Mutating a minibinder against a Phytoactinopolyspora S9 family peptidase

A strand tryptophan was the landmark of this site on an S9 family peptidase from Phytoactinopolyspora. Around it lay a largely nonpolar N-terminal segment, threonines and acidic side chains.

The target sequence was: MPVLPPGLFRRWVHMQEEDTEDIRVYRPAEYPLPPARSRDGIEFRPDGTFVRWALGPVDAPVASDEQTWSGDSEDTLRLLGPDGGTDAVLRIADLTDDVLRLRPIQG

The starting minibinder, 87 residues long, was: MKLSKKEKREILKEYFKKNPDEKAYFQMQILQSDNKEPFKEIIAARAKAKSSEDRRKATEKVMDKYYDEFLDLAADNYDKIMKIIKQ

Here is the predicted structure of the unmutated complex.
């Protein structure tokens, strides 16, 4: 029974300064971040919901998009489009209390 | 002391009654992995929903329909589930 790690299910802020060519780096929403007024974020919810959000100039998150996620394995998930088709495949390259590293996979 | 599958089911049922986010977490992943019909039904129901709240309710309704199947599968994986819960 493969399941995604429980620590995945929280709000994450994109730390684009740490991105590599293949890896998107996220920090917990509470993580002390350098000043950047236009940071985006993501959230995975246990009920199958995936949310993209943006952090506005007044430091309030605004949800901008919602999709369904589906778990393929303990380190791989899909984001689904409106018809249930796969819009994206994401691999968890690393997950700790302080970082989430995601590798988007091209089908 | 060795638990029967029936005892494991009852322990998990009581735990999930008190812990709905963990229930959803395990439901969402267990119902996908062994039999894809419940997951297909969840996806179809979510596609019809007009709002985030309606989508959540629609998902929950399908998960309730398959709750006995979920509990059976969860009981078969009792040790792994309890290890995850304790972490």
């Amino acid at each position: 029974m493969p399941v995604l790690p429980p620590g995945l299910f929280r709000r994450w802020v994109h730390m684009q300064e740490e991105d590599t060519e293949d890896i998107r780096v996220y920090r917990p929403a509470e993580y002390p971040l350098p000043p950047a007024r236009s940071r985006d974020g993501i959230e995975f919810r246990p009920d199958g919901t995936f949310v993209r959000w943006a952090l506005g100039p007044v430091d309030a998150p605004v949800a901008s998009d919602e999709q369904t996620w589906s778990g393929d394995s303990e380190d791989t998930l899909r984001l689904l489009g409106p018809d249930g088709g796969t819009d994206a495949v994401l691999r968890i390259a690393d997950l700790t209390d302080d970082v989430l590293r995601l590798r988007p996979i091209q089908g | 002391m060795k638990l029967s599958k029936k005892e494991k089911r009852e322990i998990l049922k009581e735990y999930f009654k008190k812990n709905p986010d963990e229930k959803a977490y395990f439901q969402m992943q267990i119902l996908q992995s062994d039999n894809k019909e419940p997951f297909k039904e969840i996806i179809a129901a979510r596609a019809k929903a007009k709002s985030s709240e309606d989508r959540r309710k629609a998902t929950e309704k399908v998960m309730d329909k398959y709750y006995d199947e979920f509990l059976d599968l969860a009981a078969d994986n009792y040790d792994k589930i309890m290890k995850i819960i304790k972490q």

All structures here were computed, and all binding outcomes were predicted from them rather than measured. Each step mutated the parent, meaning the best design up to that point. Residues belong to the binder unless marked as the target's.

Step 1 made K80F in helix 4, where the lysine had rested against target M1 and hydrogen-bonded to its backbone. The mutation left predicted affinity about as it was, and the parent stayed. F80 touched target M1 and V3 but gave up the hydrogen bond, while Y25 lost its packing against target L4, and I81 against target M1. Gains and losses may have cancelled.

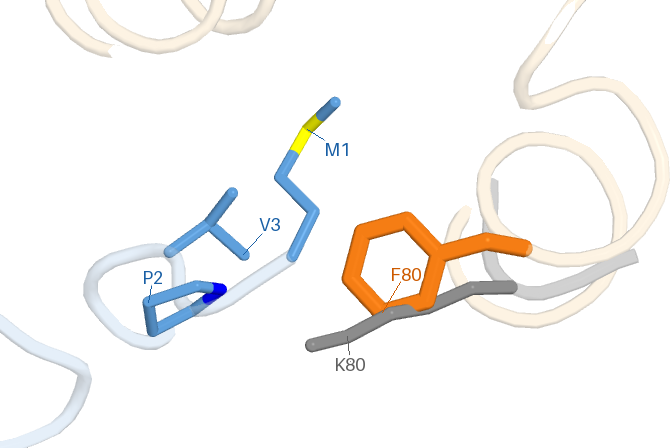
K80F is shown with the old side chain gray, the new one orange, and target M1, P2 and V3 blue. Dashes in these pictures mark polar contacts in a single prediction; the description keeps to bonds found in a majority of the models.

Step 2 made E10K/K80F/I81V. E10 in helix 1 had no lasting target contact, while K80 and I81 both met target M1. These mutations rendered the binder more potent in the prediction, and it became the parent. F80 again covered target M1 and V3, K10 and V81 made no steady contact, and Q32 lost its packing on target S70 and its bond to the target G71 backbone. Since K80F alone had been neutral, E10K or I81V presumably contributed, though the contacts did not show how.

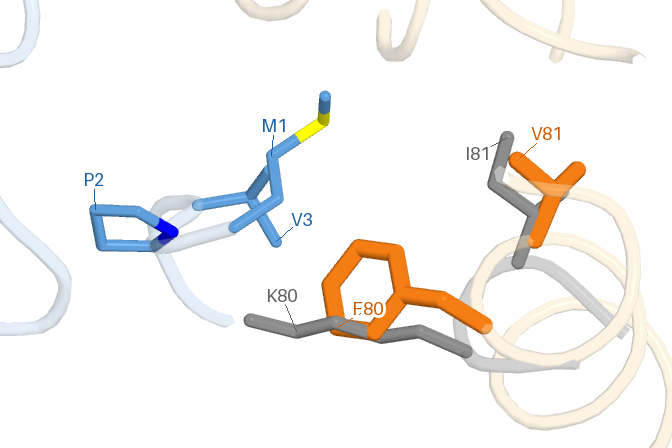
K80F and I81V are shown beside target M1, P2 and V3.

Step 3 made R55K in helix 4, where the arginine formed a salt bridge with target E66. The predicted verdict was severe impairment, and the binder could not be placed reliably. Lysine keeps the positive charge, so the site probably depended on arginine's longer reach or its flat guanidinium group, which can engage both oxygens of a carboxylate.

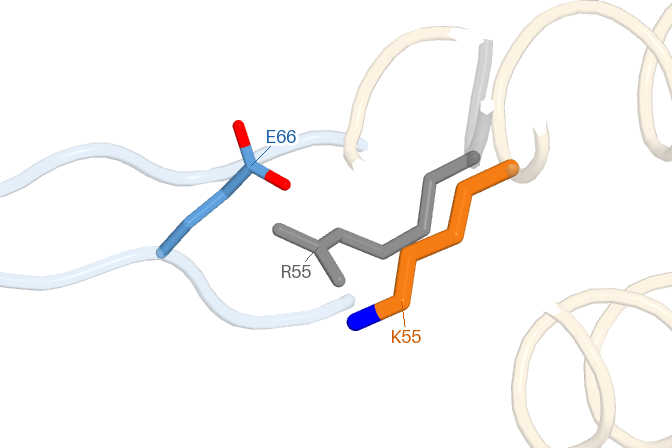
R55K is shown beside target E66.

Step 4 made Y25G/M28L/N77L. In helix 2, Y25 hydrogen-bonded to the target L4 backbone and lay against target P6 and F9, while M28 covered target D47, G48 and W69. N77 in helix 4 touched target M1. Under these mutations, predicted binding was far worse, with no dependable arrangement of the complex. Glycine removes the ring and tends to destabilize helices, making it a plausible but unproven cause.

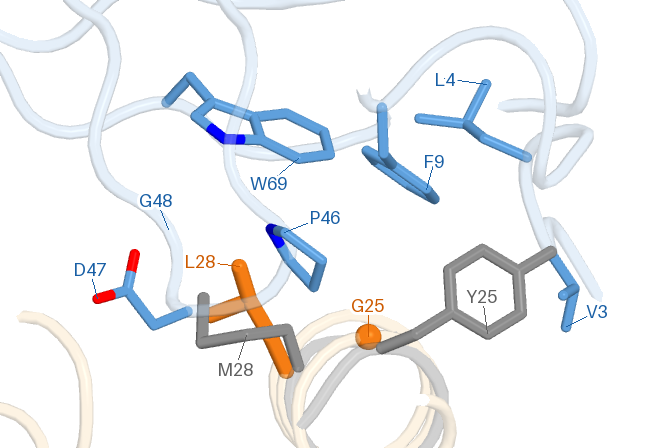
Y25G and M28L are shown with target residues including L4, F9, D47 and W69.

Step 5 made M28I/R46L/F80M. M28 lay against target D47, G48 and W69, R46 in helix 3 hydrogen-bonded to target T49 and T68, and F80 covered target M1 and V3. The set greatly weakened predicted affinity and left the binder's position uncertain. Leucine cannot replace arginine's hydrogen bonds, and branched isoleucine may have fitted poorly where flexible methionine had been.

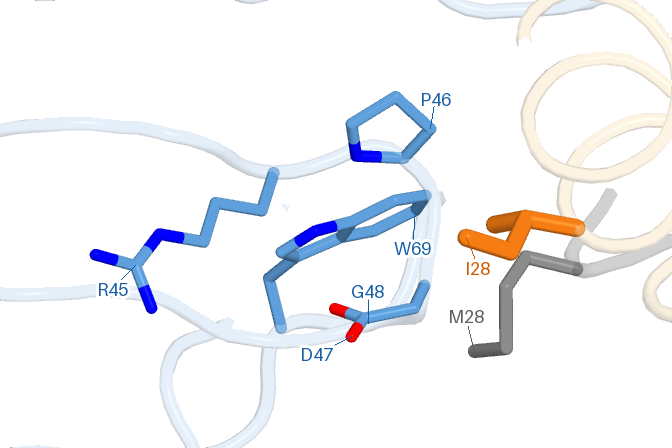
M28I is overlaid on the parent's pose near target D47, G48 and W69.

Step 6 made Q29E/S33I/F39Y. Q29 in helix 2 touched target V3, L4 and W69 and hydrogen-bonded to that leucine's backbone. Loop residue S33 grazed target M1, and F39 in helix 3 met target S70 and L80. The changes rendered the binder far less potent in the prediction, without a trustworthy complex. One possible reason is that glutamate, unlike glutamine, cannot donate a side-chain hydrogen bond and is costly to bury.

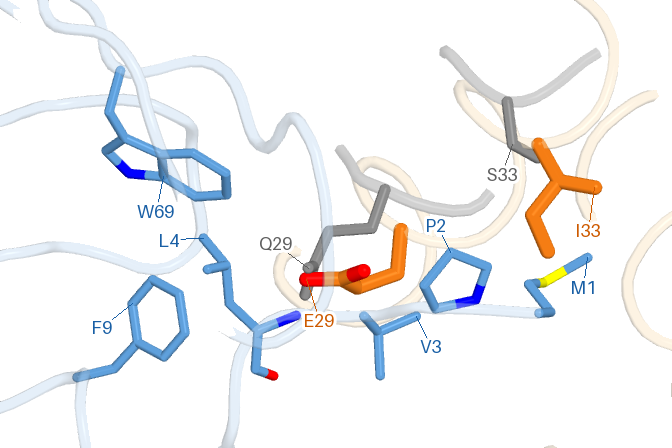
Q29E and S33I are overlaid on the parent's pose near target M1, V3, L4 and W69.

Step 7 made Y25W/I43T/R46K. Y25 engaged target L4, P6 and F9, I43 in helix 3 leaned on target T68 and L80, and R46 bonded to target T49 and T68. The computed verdict was a large impairment, with no reliable placement. Tryptophan's bulk, threonine's smaller nonpolar surface or lysine's shorter reach could each have been responsible.

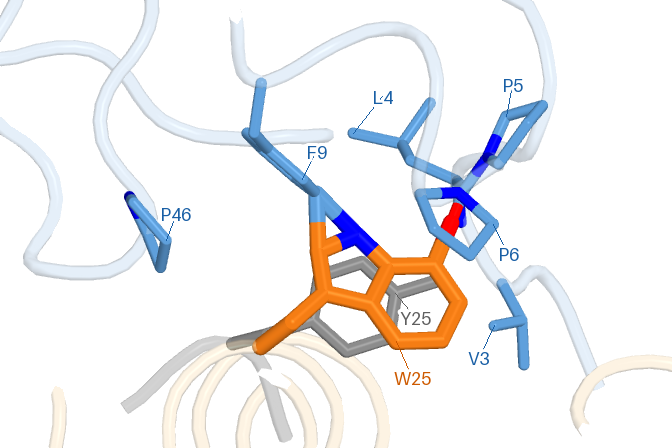
Y25W is shown with target residues including L4, P6 and F9.

Step 8 made F39Y/S52Y/T59H. F39 touched target S70 and L80, while in helix 4, S52 hydrogen-bonded to target E66 and T59 brushed target D47. Under this set, predicted binding was far worse and the geometry unresolved. All three side chains grew, suggesting crowding. F39Y had also appeared in step 6, but in neither case alone.

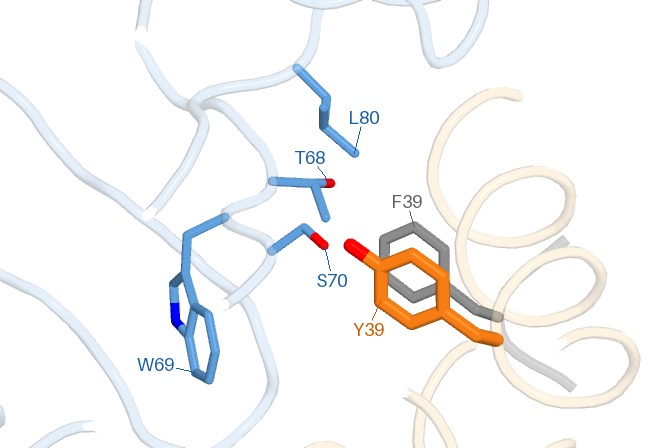
F39Y is overlaid on the parent's pose near target T68, W69, S70 and L80.

Step 9 made I43L/R56M/N77S. I43 met target T68 and L80, R56 in helix 4 grazed target D47, and N77 touched target M1. The mutations sharply weakened predicted affinity. L43 and M56 kept their predecessors' contacts, but S77 let go of target M1, and A24 of target D47. Those losses may have outweighed Q32 regaining its contacts with target S70 and G71, though they hardly explained so large a drop.

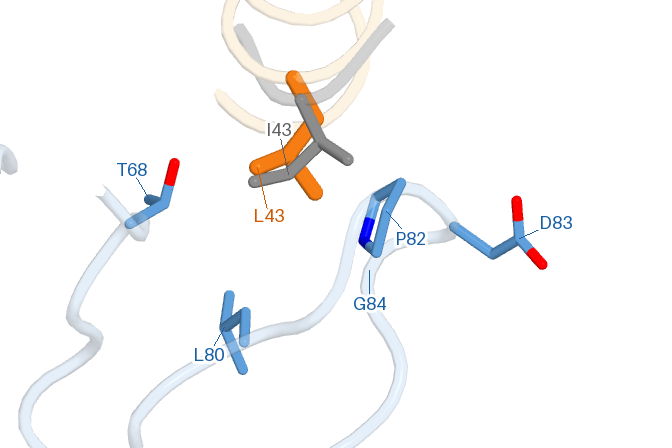
I43L is shown with target residues including T68, L80 and P82.

Step 10 made M28R, replacing the methionine against target D47, G48 and W69. This rendered the binder far less potent in the prediction, and no convincing complex emerged. Despite the nearby aspartate, the spot probably suited a nonpolar side chain, with too little room or water for a large charged group.

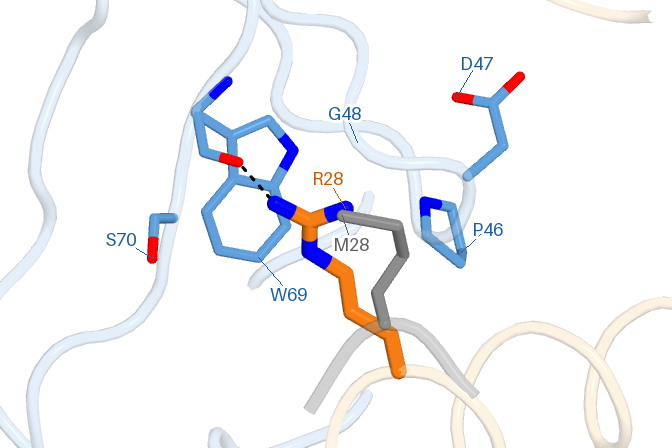
M28R is shown with target residues including D47, G48 and W69.

Step 11 made Y25V/R46S/F80V. Y25 had engaged target L4, P6 and F9, R46 target T49 and T68, and F80 target M1 and V3. The predicted verdict was heavy impairment, with the binder's position in doubt. Each replacement was much shorter and may have failed to reach its partners.

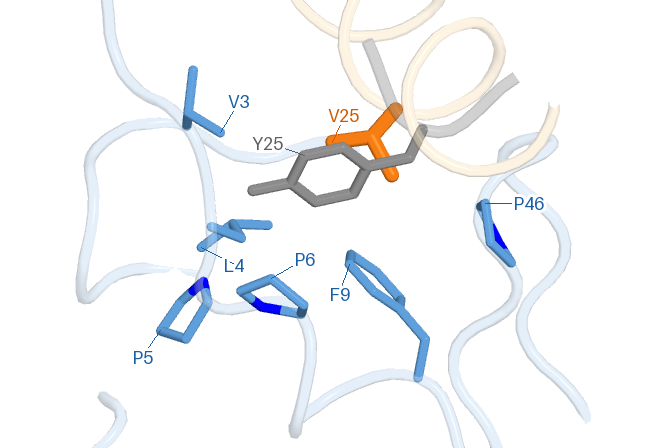
Y25V is shown with target residues including L4, P6 and F9.

Step 12 made K6E in helix 1, where the lysine had no steady target contact. Under K6E, predicted binding was better, and the variant became the parent. E6 made no steady contact either, so the interface offered no explanation. Glutamate near the start of a helix often stabilizes it, which might have helped.

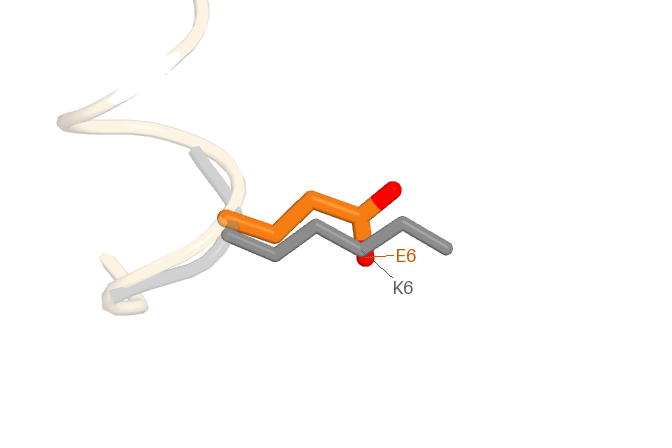
K6E is shown with no target residue near enough to draw.

Step 13 made S51T/N77H/F80K. Loop residue S51 had no lasting contact, N77 touched target M1, and F80 covered target M1 and V3. The set greatly weakened predicted affinity. T51 stayed free, H77 still met target M1, and K80 regained its backbone bond there but missed target V3. M28 also lost target W69. Reduced nonpolar packing was a possible cause, although lysine and phenylalanine had performed alike at position 80 in step 1.

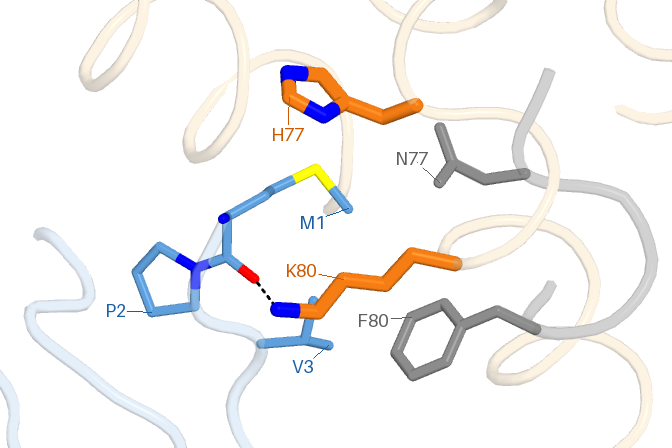
F80K and N77H are shown beside target M1, P2 and V3.

Step 14 made Q29F/S33R/R55K. Q29 contacted target V3, L4 and W69, S33 skimmed target M1, and R55 paired with target E66. The mutations rendered the binder far less potent in the prediction, without a dependable pose. R55K had been damaging alone and may have sufficed, so little could be concluded about the other two.

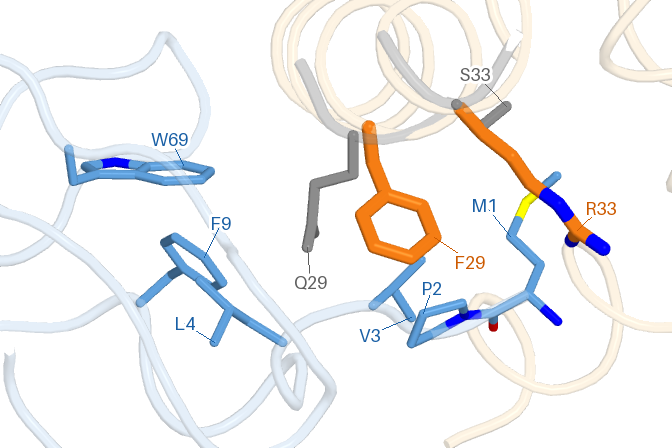
Q29F and S33R are overlaid on the parent's pose near target M1, V3, L4 and W69.

Step 15 made N35H at a loop position without steady target contact. The computed verdict was impairment. H35 also lacked steady contacts, leaving the result unexplained, though asparagine readily adopts backbone shapes that the loop may have needed.

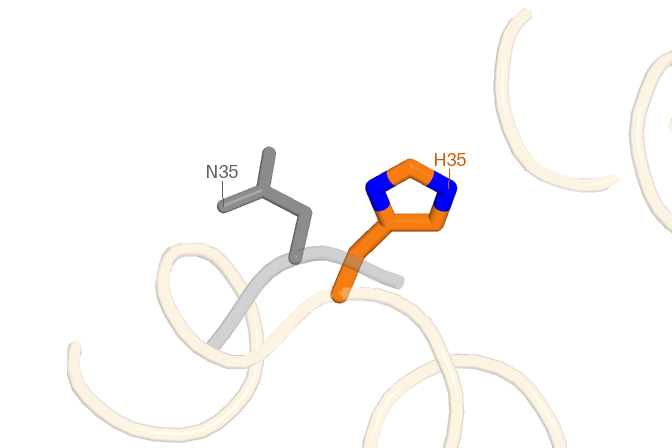
N35H is shown with no target residue close enough to include.

Step 16 made A24H/K36P/M63F. A24 in helix 2 touched target P46 and D47, while K36 in helix 3 and M63 in helix 4 had no lasting contact. Under these mutations, predicted binding was better, and all three were carried forward. H24 kept alanine's partners, F63 reached target D47, P36 stayed free, and I43 lost target L80. Fuller coverage of the target's P46 and D47 loop may have helped, as may proline stiffening the start of helix 3.

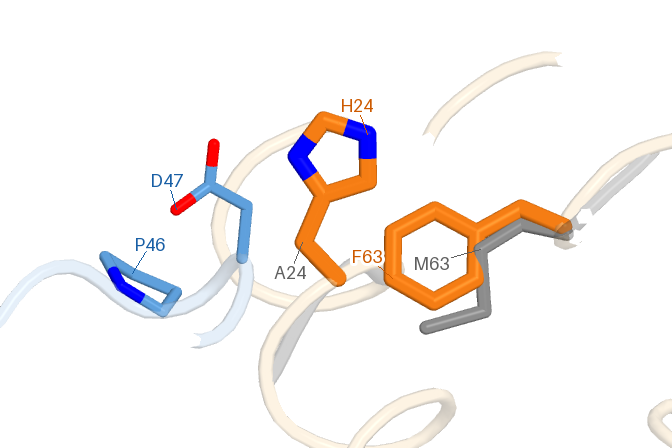
A24H and M63F are shown beside target P46 and D47.

Step 17 made D21V/I43Y/F80D. D21 in helix 2 grazed target P46, I43 rested on target T68, and F80 covered target M1 and V3. The set severely weakened predicted affinity, and the binder had no reliable placement. Tyrosine may have crowded the target strand, and aspartate would have put charge against nonpolar side chains.

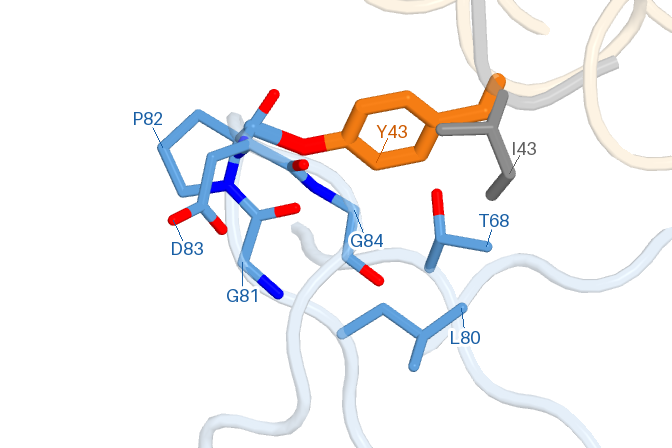
I43Y is shown with target residues including T68, L80 and P82.

Step 18 made Y25D/F39H/R46A. Y25 engaged target L4, P6 and F9, F39 lay on target T68, S70 and L80, and R46 bonded to target T49 and T68. The changes rendered the binder far less potent in the prediction and left the complex uncertain. They probably sacrificed nonpolar packing and hydrogen bonds together.

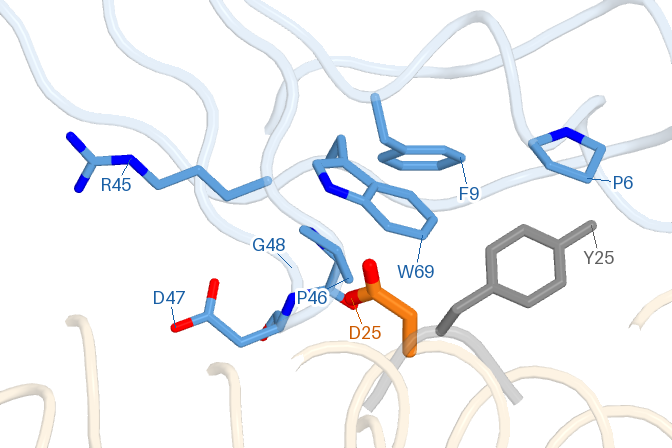
Y25D is overlaid on the parent's pose near target P6, F9 and P46.

The best design came from step 16. It carried K6E/E10K/A24H/K36P/M63F/K80F/I81V and was predicted to bind far better than the start, with a confidently modelled interface.

Its sequence was: MKLSKEEKRKILKEYFKKNPDEKHYFQMQILQSDNPEPFKEIIAARAKAKSSEDRRKATEKVFDKYYDEFLDLAADNYDFVMKIIKQ

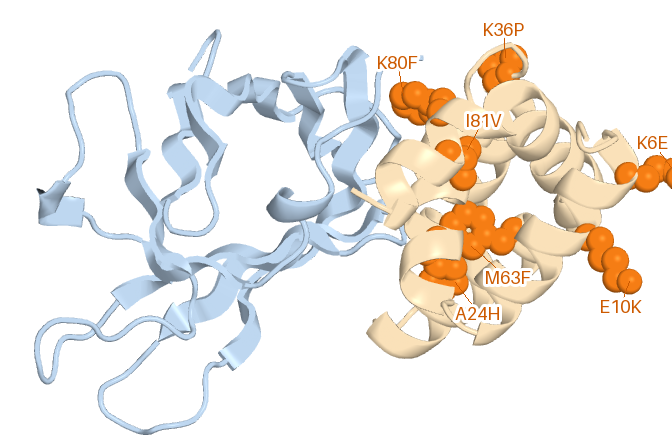
The final complex is shown with the target pale blue, the binder pale orange, and side chains differing from the start as orange spheres.

The predictions favored keeping the original core of the interface. The clearest evidence, from single mutations, supported arginine over lysine at binder position 55, opposite target E66, and methionine over arginine at 28, against target W69. Combined mutations suggested keeping Y25 and Q29 for packing and hydrogen bonds to the target L4 backbone, nonpolar F39 and I43 over target T68, R46 for the target's threonines, and small, polar S52 beside target E66.

Around that core, the favored design placed the rings of H24 and F63 against target D47 and held target M1 with I30, N77 and F80, though none of these showed a benefit alone. Positions without target contacts also mattered, with glutamate favored at 6 and asparagine at 35. The predictions argued against shortening the core side chains, enlarging those already in contact with the target's strands, or pushing charge onto its nonpolar patches.